A proline sits in a loop of the target, just after a phenylalanine and a serine, within a site that also takes in several strands and one side of a helix. The target is a PPC domain-containing protein from unclassified Elusimicrobiota, and the sequence shown may be a single domain of it.

Target sequence: MIFKLNYGEDITQAITEKCRRKKIKSAFVFFIGAVKIATIGYYNQKTKKYKKIFINKPMEIVSGIGNISVKEGKQFLHAHISLADKKGKLSGGHLFSPTIVFACEVFIIPQKQKLVRKFDEKTGLFLW

Starting minibinder, 64 residues: VEEIRRAGRELAMKLVKENPKYKKKVIDMAQLVSIHNHEKNPEEEDLLDAFAIVGLIELVKLEQ

A model of the two together, with the target as the first chain:
């Protein structure tokens, strides 16, 4: 399934809502495009907390890669994003909101395998 | 980052009072933030974060 996001949408919210409407509960997700702003994260494995980094400038989406699963009965997007600035310098991490679309093309490959996330005490993350 | 988030919250609070569609937008964003915060259930902090994010989205649109 291939579609585009609208200008000004939040990537996570828009992809999650599309999957909810299409009743897609497990999938591969890929996306490319550009953002007006982004929020990326790094998981501190000792504290088991994310550090979020807000990028308040236009960036190229070099790659967006993730999956759809079910967490607490709802479609949940886990994605990482690689971003390039105007000089081609890369930065990236875990995708968080707000990350606001300038242009975004999305490819979703639904899967038959049921993926349900549960809390994992070893990592402090919800894993499937 | 705090000044921008405060501006976002202020705009979102105004929008919610003026247009019922923004109340739903804030609630939907709070649920999204909560489910992506691996450490806790929805709390006041998730709602405050949702106001900031919804308002920031609208501020970014206006800057075009």

At the start, the binder's second helix lay against the target's Thr12, Gln13, Lys71 and Phe76. Its third helix met that proline, Pro98, along with Gly8, Lys36, Ser97 and Ile100. All structures and outcomes here were computed rather than measured, with each substitution judged by its predicted interface.

## Trial 1: M29H

M29H underperformed the starting design in silico. Met29, on the binder's second helix, had rested against the target's Gln13, and with histidine the binder could not be placed reliably. A rigid polar ring may be a poor replacement for a flexible nonpolar chain here.

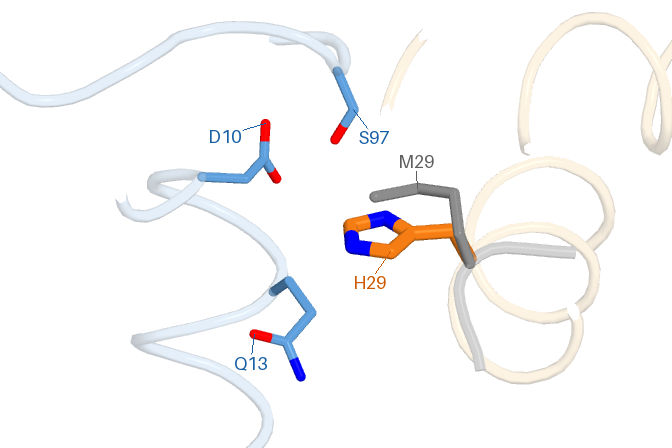
M29H near the target's Asp10, Gln13 and Ser97, with the old side chain gray, the new one orange and target residues blue. Here and below, any dashes link polar atoms that lie close in one sampled model; the text follows the consensus of the predictions, so the two can differ.

## Trial 2: H36Q

H36Q came out ahead in the prediction and became the current lead. On the second helix, His36 had touched the target's Thr12 and Phe76. Gln36 instead lay against Phe96 and hydrogen-bonded to Ser97, including its backbone. A flexible amide, able to donate and accept hydrogen bonds, probably matched this loop better.

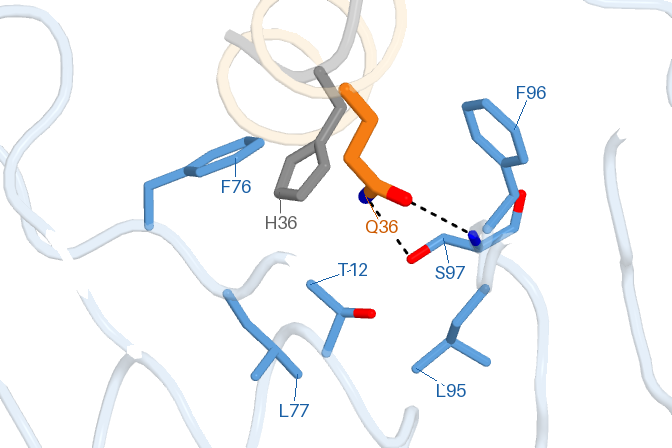
H36Q with the target's Thr12, Phe76, Phe96 and Ser97.

## Trial 3: V60L

The predicted effect of V60L was negative. In the current lead, Val60 on the third helix sat among the target's Tyr7, Lys36 and Ile100. Leucine added contact with Ile37 and a backbone hydrogen bond to Lys36 but left Tyr7, suggesting that the longer side chain fitted less well.

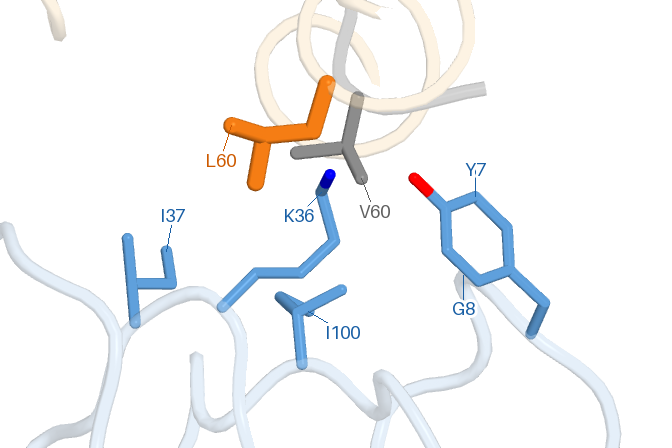
V60L with the target's Tyr7, Lys36, Ile37 and Ile100.

## Trial 4: V1D

V1D outperformed the current lead in silico and was kept. The binder's first residue touched the target's Phe54 either way, so the contacts do not explain the gain. Aspartate may stabilize the start of the first helix, where negative charge is generally favorable.

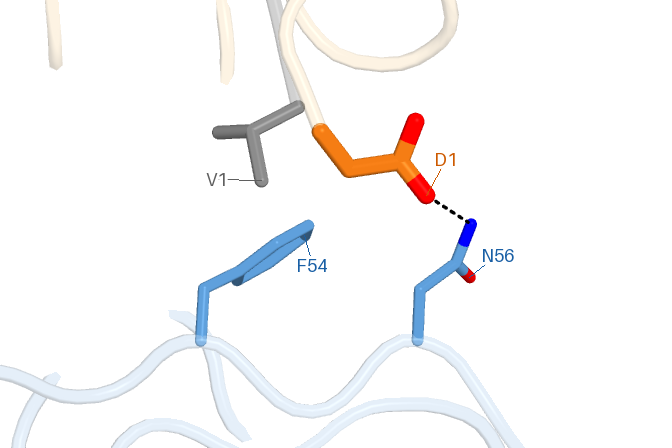
V1D beside the target's Phe54 and Asn56.

## Trial 5: I53F

I53F came out far behind in the prediction. Like isoleucine, phenylalanine at this third-helix position met the target's Ser97 and Pro98. Elsewhere, the binder's Leu56 gained the target's Ile37 and Ile100, while the binder's Ile4 lost Phe54. The bulky ring may have shifted how the helices sat on the target.

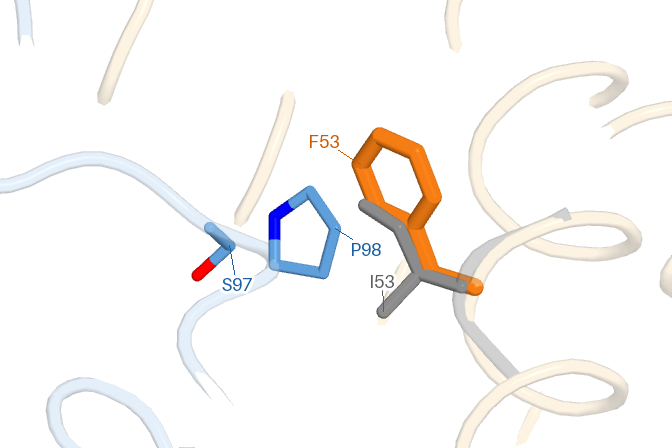
I53F with the target's Ser97 and Pro98.

## Trial 6: L32D+I53L

Together, L32D+I53L had a strongly negative predicted effect. The binder's Leu32 had covered the target's Thr12 and Gln13, and Ile53 had covered Ser97 and Pro98; the variant gave no dependable arrangement of the complex. Burying a charge at position 32 could be costly, but the two effects were not separated.

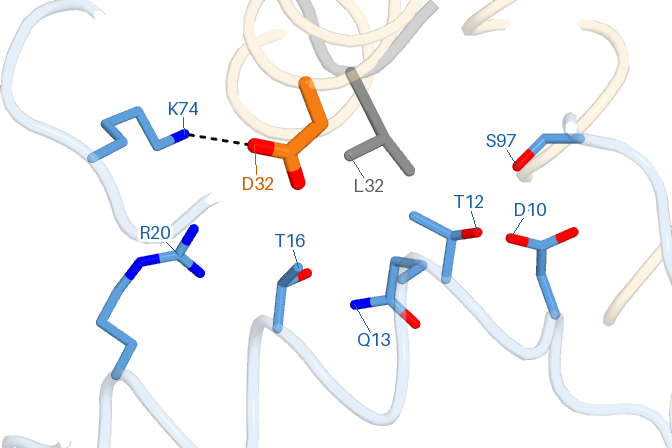
L32D near the target's Thr12, Gln13 and Thr16.

## Trial 7: L32Y

L32Y underperformed by a wide margin in silico. Tyrosine kept leucine's contact with the target's Gln13 but left Thr12, reaching along the target helix to Thr16 and hydrogen-bonding to Glu17. The new bond apparently could not make up for losing a compact nonpolar fit.

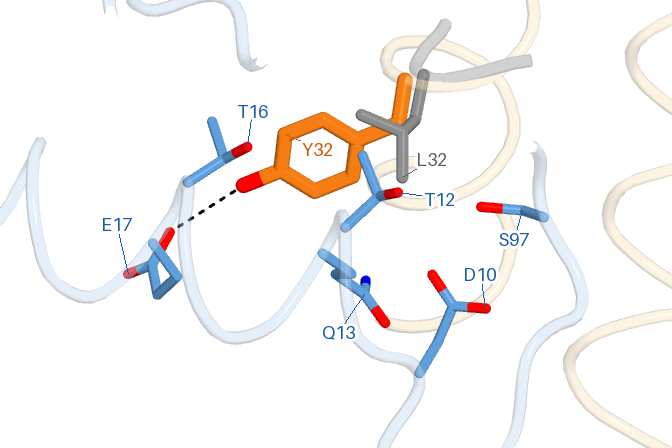
L32Y with the target's Thr12, Gln13, Thr16 and Glu17.

## Trial 8: Q36K

With Q36K, the design fell far behind in the prediction. The binder's Gln36 had touched the target's Thr12 and Phe96 and hydrogen-bonded to Ser97, whereas the lysine variant's placement was uncertain. Lysine's side chain is charged and cannot accept hydrogen bonds, which may make it unsuitable beside this loop.

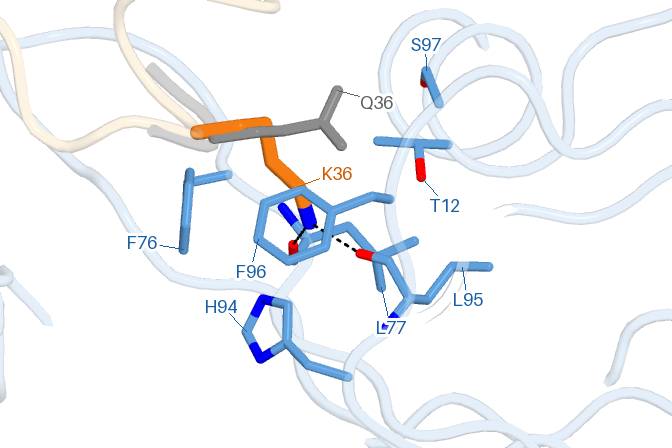
Q36K near the target's Thr12, Phe96 and Ser97.

## Trial 9: I53H

For I53H, the predicted effect was strongly negative. Isoleucine had rested on the target's Ser97 and Pro98, and histidine left no trustworthy model of the interface. The proline's nonpolar ring probably favors an aliphatic partner over a flat, polar one.

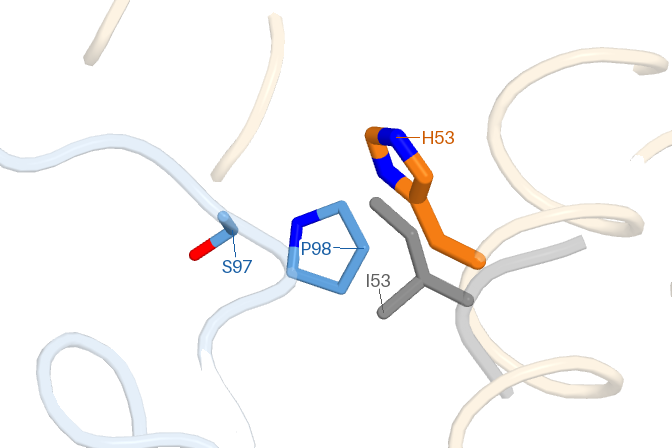
I53H beside the target's Ser97 and Pro98.

## Trial 10: V60M

V60M underperformed the current lead in silico. Methionine stayed against the target's Lys36 and Ile100 and added a backbone hydrogen bond to Lys36, while the binder's His38 picked up the target's Tyr50. As with leucine, contact with Tyr7 disappeared, supporting the inference that this spot suits a short side chain.

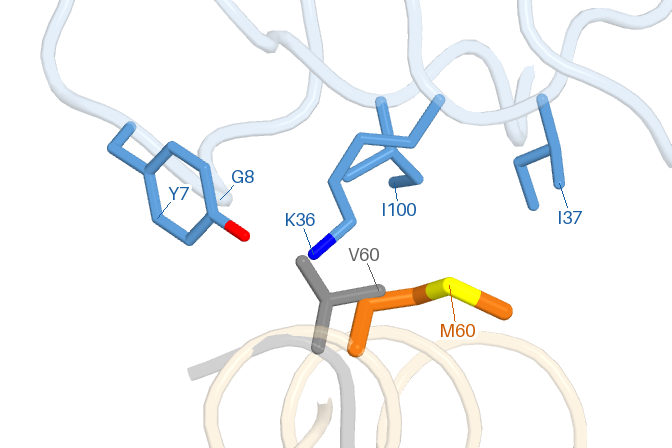
V60M with the target's Tyr7, Lys36 and Ile100.

## Trial 11: H38G+A52M

The pair H38G+A52M came out ahead in the prediction, and both substitutions were carried forward. In a binder loop, His38 had hydrogen-bonded to the target's Lys71 and leaned on Phe126; glycine only grazed them. On the third helix, Met52 reached the target's Pro98, where alanine had made no consistent contact. The binder's Leu56 also settled onto the target's Ile37, Phe54 and Pro98. Broader nonpolar packing or a more flexible loop could have helped, but neither substitution was tested alone.

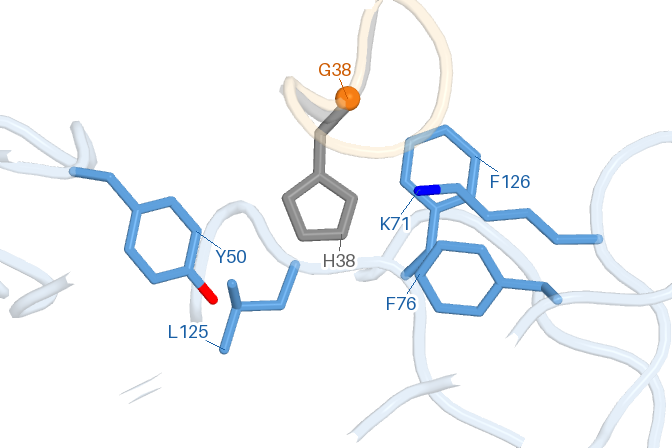
H38G with the target's Lys71 and Phe126.

## Trial 12: Q64L

The predicted effect of Q64L was about neutral, so glutamine stayed. The binder's last residue had touched the target's Tyr7, and leucine found no lasting partner. That terminal contact seems to have contributed little.

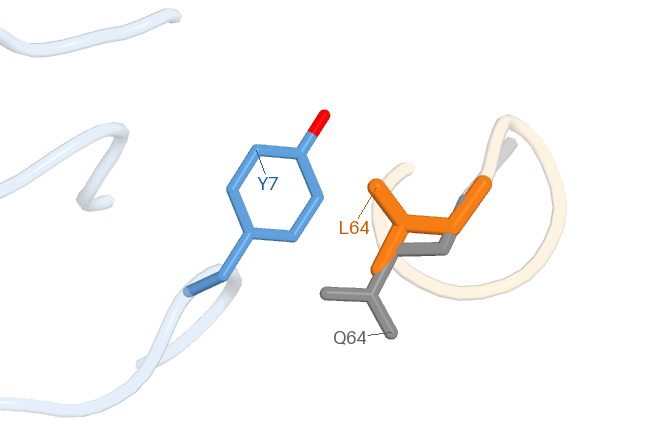
Q64L near the target's Tyr7.

## Trial 13: L56Y

L56Y substantially underperformed in silico. Leu56, on the third helix, had spanned the target's Ile37, Phe54 and Pro98, whereas tyrosine met Ile37 and Ile100. The binder's Ile4 and Arg5 also lost Phe54, and its Val60 lost Ile100. The larger ring may have wedged these neighbors away from the target.

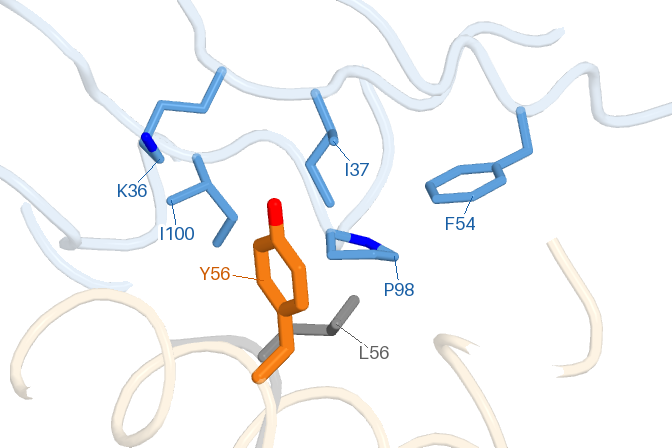
L56Y with the target's Ile37, Phe54, Pro98 and Ile100.

## Trial 14: Q36K+E63D

Q36K+E63D finished far behind in the prediction. The binder's new lysine kept contact with the target's Phe96, touched Phe76 and hydrogen-bonded to the backbones of Leu77 and Leu95, but gave up Ser97. On the third helix, Asp63 preserved glutamate's salt bridge to the target's Lys36. Lysine is the likelier cause, given its effect alone in trial 8, although E63D was never isolated.

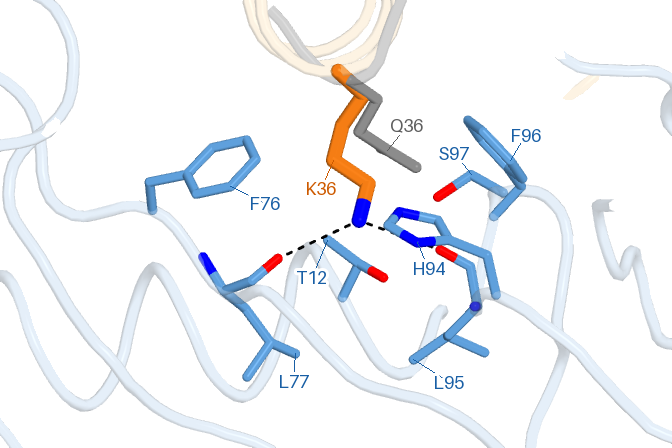
Q36K with the target's Phe76, Leu77, Leu95, Phe96 and Ser97.

## Trial 15: I53M

I53M had a negative predicted effect. Methionine still met the target's Ser97 and Pro98, and the binder's Ile57 gained Ile100, but its Leu56 lost Pro98. Alongside the other variants at position 53, this suggests that isoleucine's compact, branched shape mattered as well as its nonpolar character.

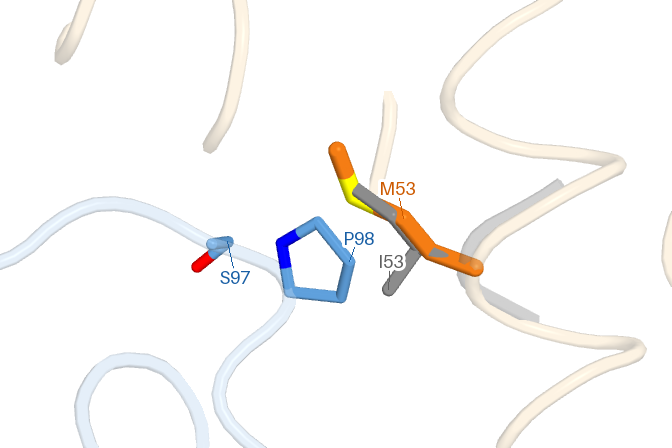
I53M against the target's Ser97 and Pro98.

## Trial 16: R5K

R5K outperformed the current lead in silico and was retained. Both residues reached from the first helix to the target's Phe54, and both carry a positive charge. The only other difference was that the binder's Leu56 lost the target's Pro98, so the contacts leave the improvement unexplained.

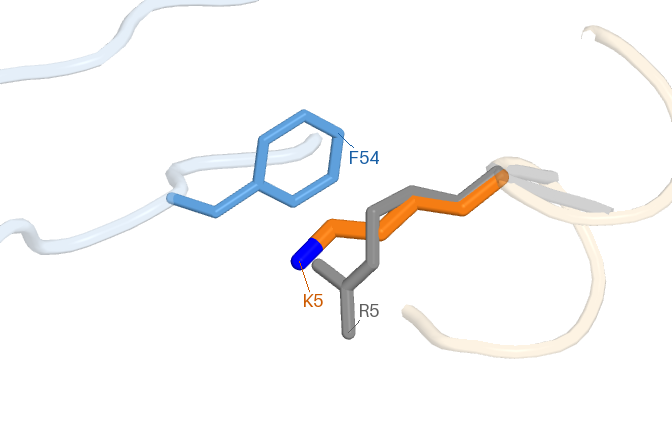
R5K beside the target's Phe54.

## The resulting design

The best design overall carried V1D+R5K+H36Q+H38G+A52M. It came out far ahead of the start in the prediction, and its interface was modelled with confidence.

Final sequence: DEEIKRAGRELAMKLVKENPKYKKKVIDMAQLVSIQNGEKNPEEEDLLDAFMIVGLIELVKLEQ

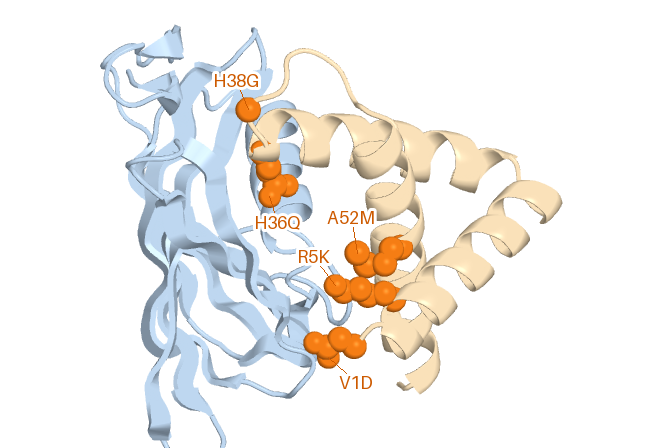
The whole final complex, with the target pale blue, the binder pale orange and side chains that differ from the start as orange spheres.

## What the predictions favor

On the binder's second helix, the predictions favored nonpolar Met29 and Leu32 against the target's Thr12–Gln13 patch, and a neutral amide at position 36 hydrogen-bonding to Ser97. On the third helix, they favored aliphatic side chains of the appropriate size: Ile53 on the target's Ser97 and Pro98, Leu56 on Ile37 and Phe54, and short Val60 among Tyr7, Lys36 and Ile100.

The binder's Met52 and Gly38 were favored as a pair, as were Asp1 and Lys5 individually beside the target's Phe54. The final model also linked the binder's Gln31, Ile35 backbone, Asn37 and Glu63 to the target's Lys74, Lys71, Lys52 and Lys36, respectively, though no trial isolated their contributions.

The predictions argued against the rings tried at binder positions 29, 32, 53 and 56, lysine at 36, methionine at 53, and longer side chains at 60. Several of these made new contacts while displacing existing ones, so the modelled site appeared to reward a close fit more than extra bulk.